# A nanobody against GTP cyclohydrolase 1 type 2

The target, GTP cyclohydrolase 1 type 2 from Clostridium (possibly one domain of it): MNYTKVKFEIYLPFDFVEKLREGINRTGALTVGKYDNCISITEVSGYYRPLKGSDPYLGKANSLSIQKEAKMEFTCSKDLALEVINVIKNIHPYEEPVYNIIPVIN

The starting nanobody, numbered sequentially rather than by an antibody scheme: QVQLVESGGGLVQAGGSLRLSCAASGFAFSSASTYWYRQAPGKEREWVAAIYRVRGNIEYADSVKGRFTISRDNAKNTVYLQMNSLKPEDTAVYYCYVIGSNIYWGQGTQVTVSA

Folding the sequences together gives this model.
């Protein structure tokens, strides 16, 4: 089965949710019919340990961190995926932002 | 074949203005989102401004809001960056970056702002 849409799942600190939502919305990726800014937010507990040589936004190098984070989710045209990725890289505070892009059939 | 050619860079005194151009051949700017990035010596490349293909939405980095204006002339197939009230910290190589059916970078144009 072919797909025309993808789902984004993006993990970020809560204080960046508004800035990232606004940036992604400007690409057109958050438009559903006559509504824009269409996202879902879920609170998650993020586990990670920054390794030596990292410059972590949160936590300390070489120490296990458990942080509450936002999981931002939305579906958009696959044709917009590269633009959304570019916005994430421009806005996301982490050195290595964590996000997934999942083909969807709907 | 696709080409992006930036122009309009140069040396200017603080408070002055420059207009950068990014001219394209091989695709239409109306079907692509266009970004300006800049890179100062010893620093990472940073985003400056965007004009998106969807509804021509425009976005600026906080450091340039109110001073820089991005625009698109579809007839000339050219994107512009009008830079006003230039500061020494605006000194950088400025790059045109395009996302359409493919991704393209320009070669860059030097902007130098003297005190």
């Amino acid at each position: 089965m072919n797909y025309t849409k993808v789902k984004f799942e993006i993990y970020l600190p809560f204080d960046f949710v508004e800035k990232l939502r606004e940036g992604i919305n400007r690409t057109g990726a958050l438009t559903v019919g006559k509504y824009d800014n269409c996202i879902s937010i879920t609170e998650v507990s993020g586990y990670y340990r920054p390794l030596k040589g990292s410059d972590p936004y949160l936590g300390k190098a070489n120490s296990l961190s458990i942080q509450k984070e936002a999981k931002m989710e939305f579906t958009c045209s696959k044709d917009l995926a590269l633009e959304v990725i570019n916005v994430i890289k421009n806005i996301h505070p982490y050195e290595e932002p964590v996000y997934n892009i999942i083909p969807v059939i709907n | 074949q696709v080409q992006l050619v930036e122009s309009g860079g140069g040396l200017v005194q603080a408070g002055g203005s420059l207009r950068l151009s990014c001219a394209a051949s091989g695709f239409a700017f109306s079907s692509a989102s266009t970004y300006w990035y800049r890179q100062a010596p010893g620093k990472e490349r940073e985003w400056v401004a965007a004009i998106y293909r969807v509804r021509g939405n425009i976005e600026y980095a906080d450091s340039v809001k109110g001073r820089f204006t991005i625009s698109r002339d579809n007839a000339k197939n050219t994107v512009y960056l009008q830079m006003n009230s230039l500061k020494p910290e605006d000194t950088a190589v400025y790059y045109c970056y395009v996302i359409g059916s493919n991704i393209y970078w320009g070669q860059g144009t030097q902007v130098t702002v003297s005190a």

All structures and effects on binding described here are computed predictions, not measurements.

## CDR1 and the neighbouring loops

Is A28T likely to make the binder stickier toward the target? No, binding is likely unchanged. This CDR1 mutation adds a hydroxyl and a little bulk, but neither version has a reliable placement on the target. The starting design remains the running best.

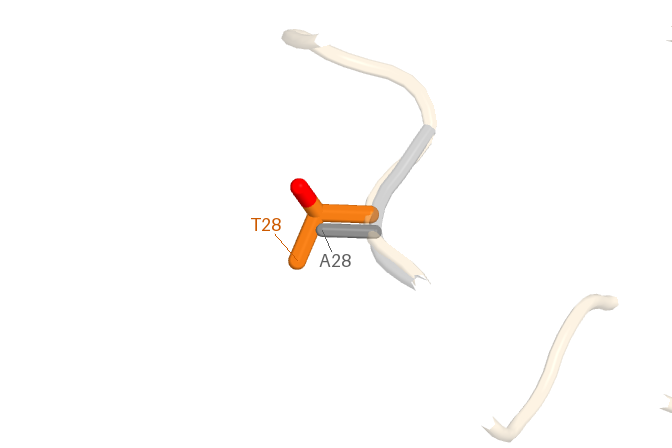
A28T, with no target residue near enough to draw; close-ups show the old side chain in gray, the new in orange and target residues in blue. Only one of the repeated predictions is pictured each time, with dashes for its possible hydrogen bonds; the text goes by what most predictions agree on, which may be fewer bonds.

Is predicted binding lost with I99V and N102D together? Yes, it declines, and both are dropped. They shorten a hydrophobic side chain and add a negative charge in CDR3. With the docking uncertain, neither can be singled out.

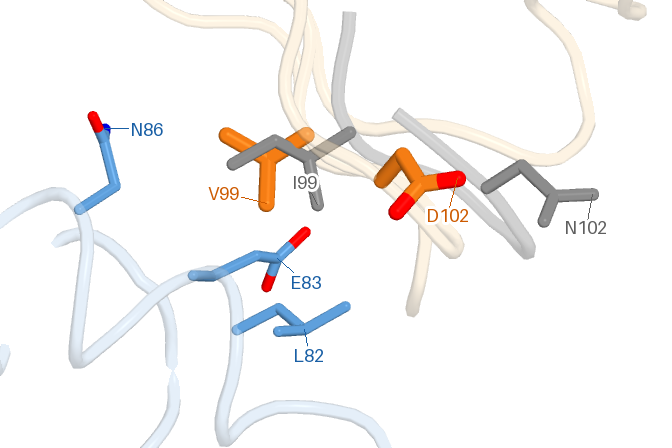
I99V and N102D, with target L82, E83 and N86.

In the computational model, does Y52D tighten or loosen the complex? It loosens it and is discarded. A broad aromatic ring in CDR2 becomes a short acid, though no dependable contacts exist to explain the decline.

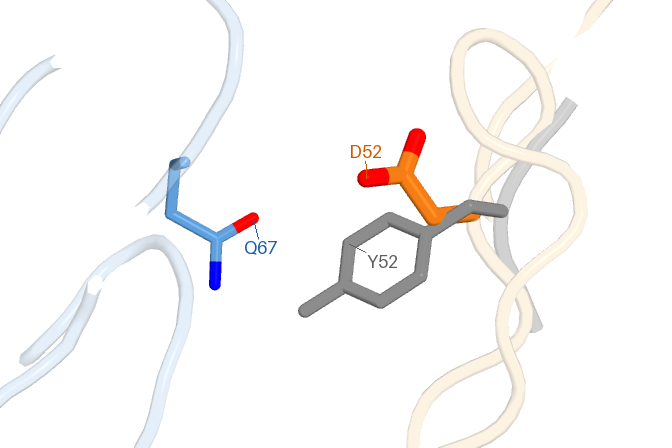
Y52D with target Q67, the old binder laid onto the new pose.

Is S33Y likely to make the binder stickier? No, likely less sticky, so serine stays. Tyrosine needs far more room at this CDR1 position, but the structures are too uncertain to show whether crowding is responsible.

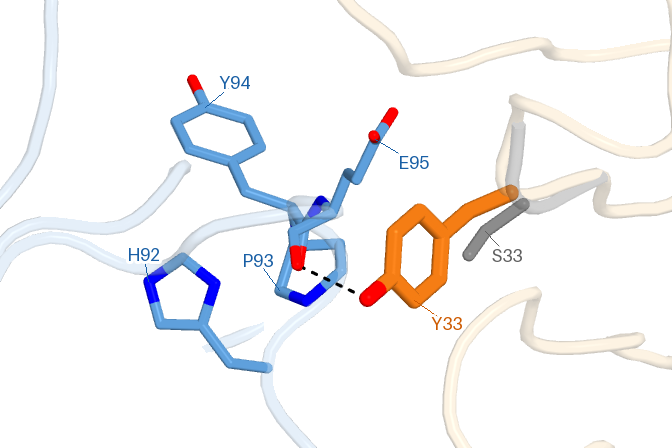
S33Y with target H92, P93, Y94 and E95, the old binder laid onto the new pose.

Does I99P cost the binder any predicted binding? Yes, binding declines, and the variant is set aside. Proline restricts the backbone and removes an amide hydrogen, which could reshape CDR3. The binder still has no settled position.

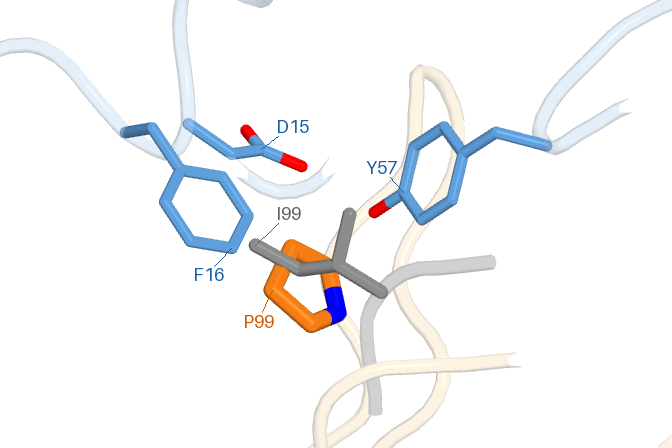
I99P with target D15, F16 and Y57, the old binder laid onto the new pose.

Does S33N tighten or loosen the modelled complex? It loosens it and is not kept. Asparagine keeps this CDR1 site polar but replaces the compact hydroxyl with a larger amide. No trustworthy contacts reveal why that matters.

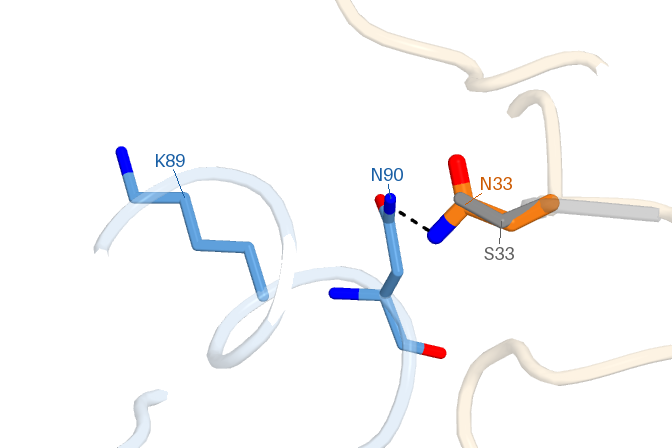
S33N with target K89 and N90, the old binder laid onto the new pose.

## CDR3 position 99 and CDR1 position 35

Is I99L likely to make the binder stickier? No, likely less sticky, so isoleucine stays. Leucine has the same size and similar hydrophobicity but branches farther from the backbone. Shape may therefore matter here, although the docking remains unresolved.

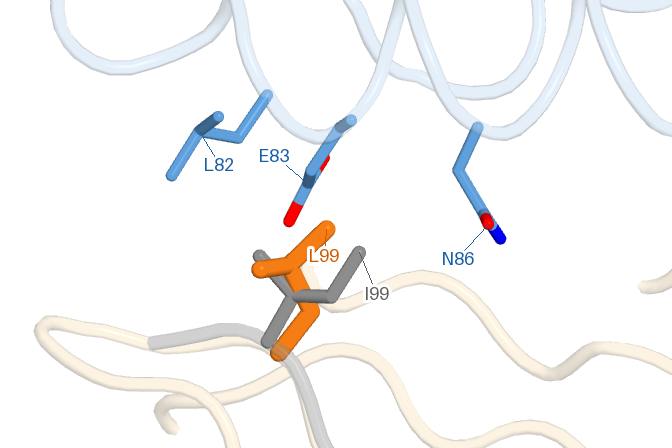
I99L with target L82, E83 and N86.

Is predicted binding lost with Y35L? Yes, it declines, and the mutation is dropped. Leucine removes both the flat ring and the hydroxyl from this CDR1 position. Without a credible complex, neither loss can be tied to a target residue.

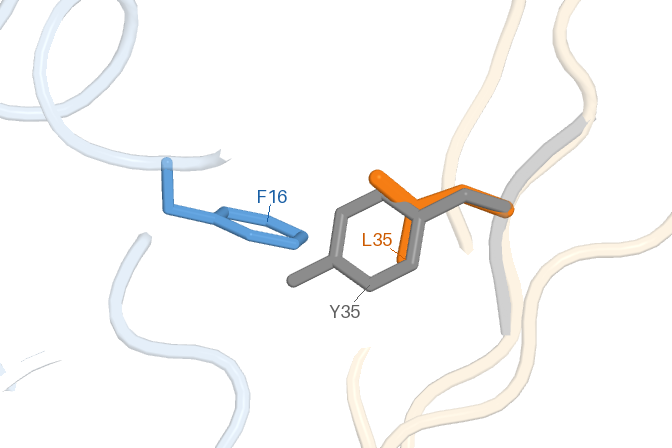
Y35L with target F16, the old binder laid onto the new pose.

In the model, does I99K tighten or loosen the complex? It loosens it and is discarded. A compact hydrophobic group in CDR3 becomes long, flexible and positively charged, and the binder again finds no convincing placement.

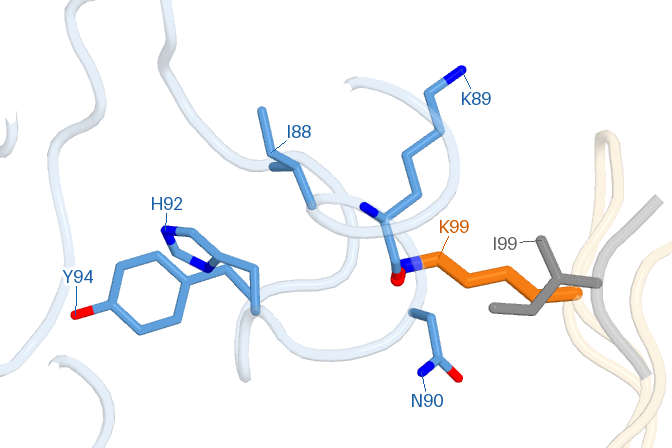
I99K with target I88, K89, N90, H92 and Y94, the old binder laid onto the new pose.

## CDR2 and its neighbours

Is Y52N likely to make the binder stickier? No, likely less sticky, so tyrosine stays. Contacts remain uncertain, but neutral asparagine falls short as aspartate does, suggesting that losing the CDR2 ring matters apart from any charge.

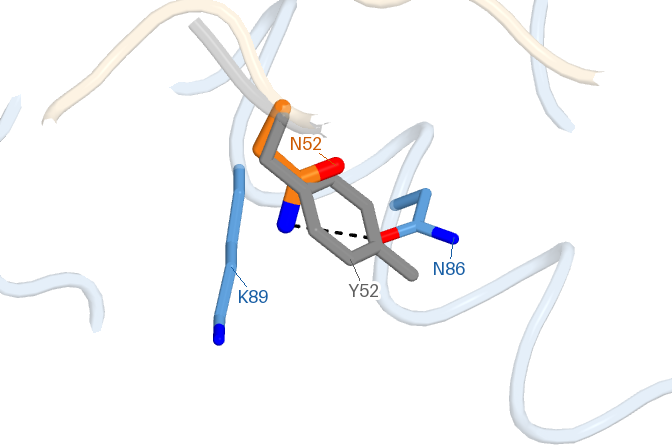
Y52N with target N86 and K89, the old binder laid onto the new pose.

Is predicted binding lost when Y52R is combined with I99V? Yes, it declines, and neither is kept. CDR2 trades its ring for a positive charge while CDR3 loses a methyl group. The unsettled structures cannot apportion the effect.

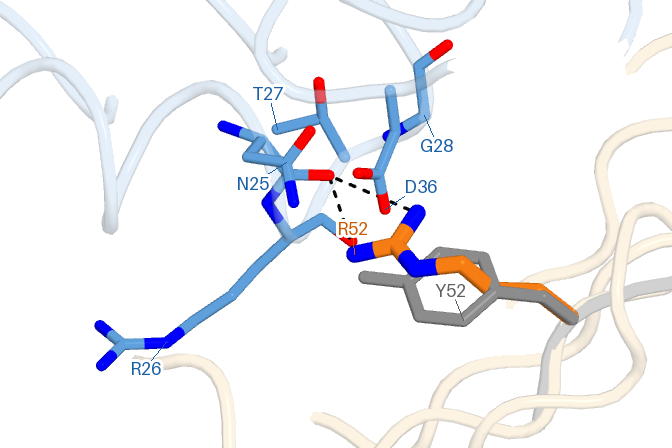
Y52R with target N25, R26, T27, G28 and D36, the old binder laid onto the new pose.

Does E59D tighten or loosen the modelled complex? It tightens it greatly, and this variant becomes the running best. The binder now has a credible placement, with D59 in CDR2 lying against target R26 and forming a salt bridge to it.

Glutamate carries the same charge, so the difference is probably geometric. Aspartate is one methylene shorter and less flexible, and may hold its carboxylate at a better distance from the arginine.

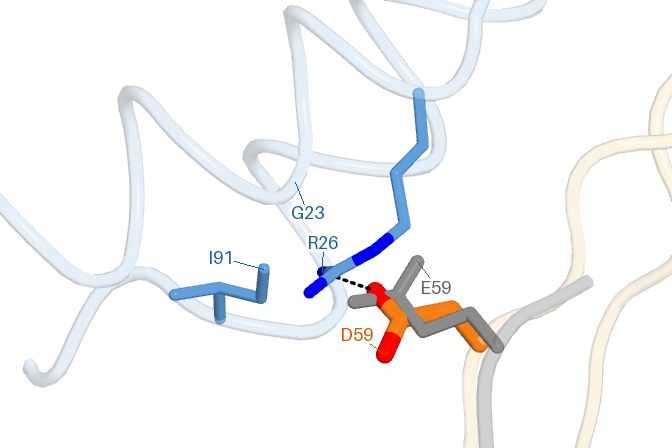
E59D with target G23, R26 and I91.

Is I103S likely to make the binder stickier? No, binding is likely unchanged, and the running best keeps isoleucine. In CDR3, I103 rests on target L82, whereas the small, polar serine only grazes it. Binder Y37 gains packing against target N90, while binder S33 loses its packing against target E83. Either these shifts offset one another or the L82 contact contributes little.

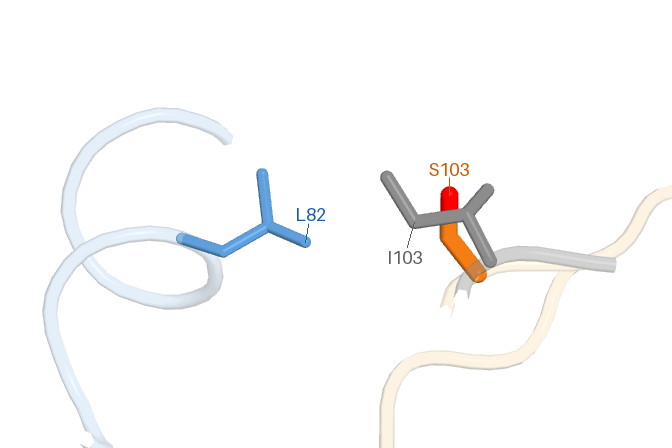
I103S with target L82.

Is predicted binding lost with S33T? No, it is gained, and the mutation joins E59D in the running best. Both serine and threonine at this CDR1 position touch target E83 and hydrogen-bond to it. Nearby, the hydrogen bond to target N86 passes from binder Y37 to binder Y35.

Threonine's extra methyl may steady the hydroxyl or improve the fit. Given the results for tyrosine and asparagine in the starting design, the site seems to suit a small hydroxyl-bearing residue.

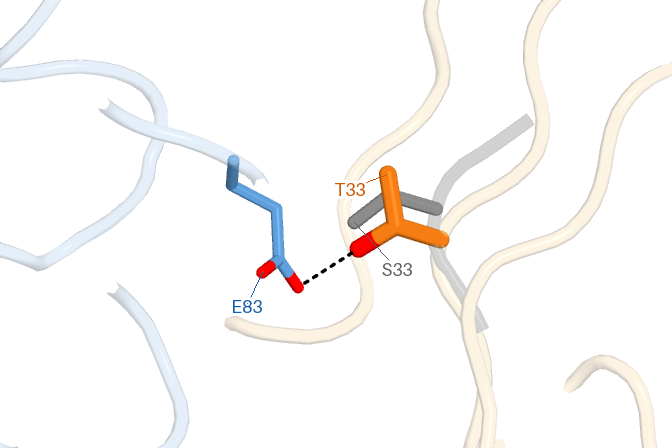
S33T with target E83.

## The loops facing the target's helices

In the model, does Y52D tighten or loosen the complex now that D59 and T33 are present? It loosens it sharply and is discarded again. Binder Y52 lies across target R26, T27 and E83, and with aspartate the whole placement becomes unreliable.

The ring probably supplies a broad packing surface between the target's helical segments, consistent with the declines in the asparagine and arginine variants. Aspartate might also be repelled by target E83.

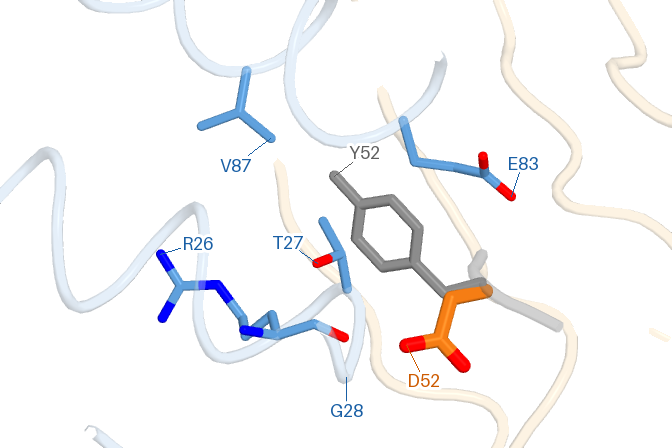
Y52D with target R26, T27, G28, E83 and V87, the variant laid onto the earlier design's pose.

Are R55S and I103V together likely to make the binder stickier? No, likely far less sticky, and both are dropped. In CDR2, R55 only brushes target T31, while S55 makes a hydrogen bond to the backbone of target R26. However, neighbouring binder V54 loses its packing against target T27 and G28. In CDR3, the shorter V103 scarcely reaches target L82.

Because I103S gives up similar contact without a predicted penalty, a disturbed CDR2 is the more plausible cause, though R55S is never tested alone. A new hydrogen bond need not make up for lost packing.

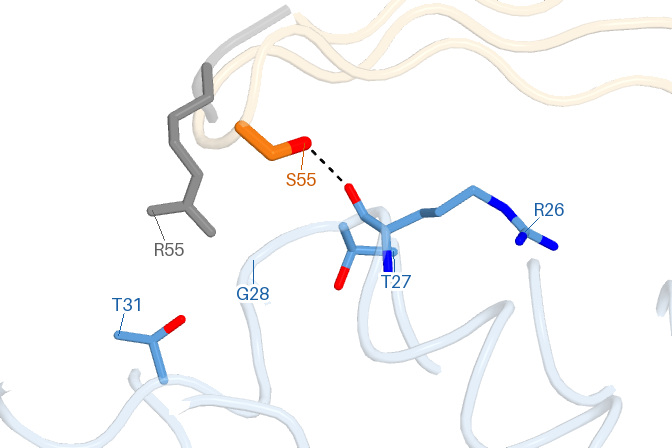
R55S with target R26, T27, G28 and T31.

Is predicted binding lost with F29L and Y35F together? No, it is gained, and both CDR1 mutations enter the running best. Position 29 has no consistent target contact as either residue. F35 still packs against target N86 but lacks the hydroxyl with which Y35 hydrogen-bonds to it. Binder Y37 takes that bond back, and binder Y52 gains contact with target V87.

Alongside the decline with Y35L, this suggests that the ring matters more than the hydroxyl at position 35. F29L could still act through loop shape, so the gain belongs to the pair.

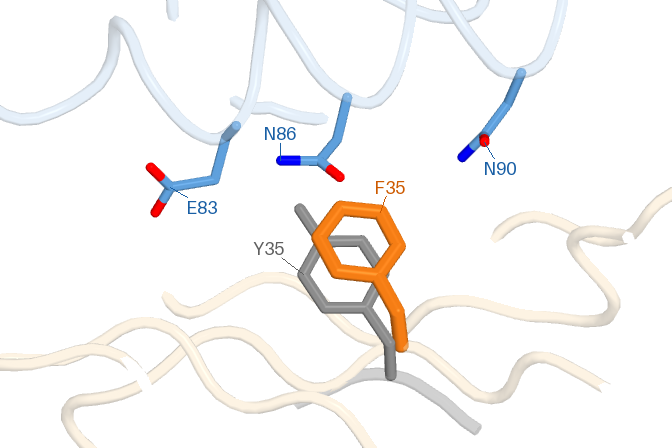
Y35F with target E83, N86 and N90.

Do R53K and I99H together tighten or loosen the modelled complex? They loosen it greatly, and neither is kept. In CDR2, R53 forms a salt bridge with target E83 and a hydrogen bond to the backbone of target D79. In CDR3, I99 sits against target L82 and E83. Neither replacement holds a stable contact, and the binder shifts. Binder Y37 loses its hydrogen bond to target N90, binder Y52 leaves target V87, and binder V54 leaves target T27.

Lysine keeps the charge but lacks arginine's broad group of hydrogen-bond donors, while histidine is more polar than isoleucine and differently shaped. Either change, or both, could dislodge the binder.

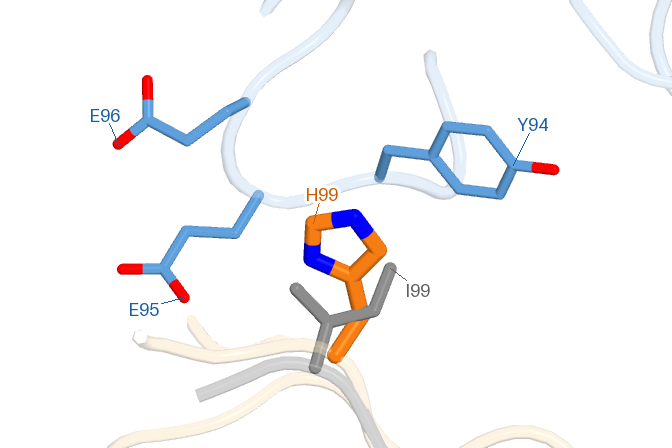
I99H with target Y94, E95 and E96, the old binder laid onto the new pose.

## The whole interface

The best design overall carries F29L, S33T, Y35F and E59D. Its predicted binding is far better than the start's, with moderate confidence in the modelled interface.

Its sequence: QVQLVESGGGLVQAGGSLRLSCAASGFALSSATTFWYRQAPGKEREWVAAIYRVRGNIDYADSVKGRFTISRDNAKNTVYLQMNSLKPEDTAVYYCYVIGSNIYWGQGTQVTVSA

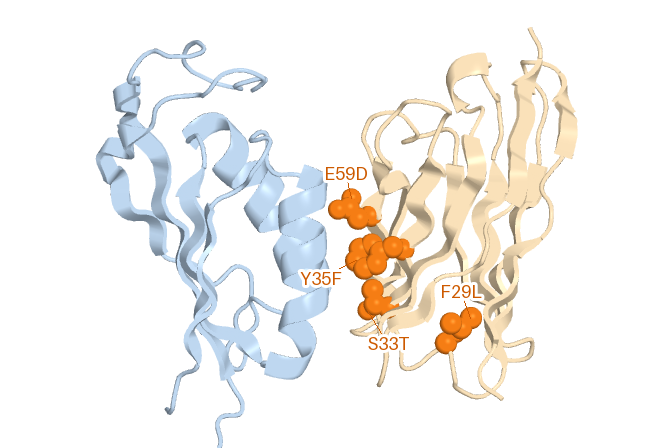
The final complex, with the target pale blue, the binder pale orange and side chains that differ from the start as orange spheres.

What does this target want from a binder? Around target R26, the predictions favor a short acid at binder position 59 and an aromatic ring at 52, which covers target R26, T27 and V87. Binder N57 hydrogen-bonds to the target's R26 backbone, and binder V54 packs against target T27, G28 and L80.

Around target E83, they favor threonine at binder position 33 and keeping arginine at 53 and isoleucine at 99. Binder position 103, beside target L82, appears more forgiving.

Along target N86 and N90, they favor a ring at binder position 35, with framework Y37 supplying hydrogen bonds. Framework W47 packs against target N90, and framework D62 forms a salt bridge with target K19, though no variant tests these framework residues.

The predictions argue against replacing the binder's rings at 35 and 52 with non-aromatic residues, going larger than threonine at 33, or loosening V54's packing. Even leucine is disfavored at 99, although that result, like the other early ones, comes from a binder with no settled placement.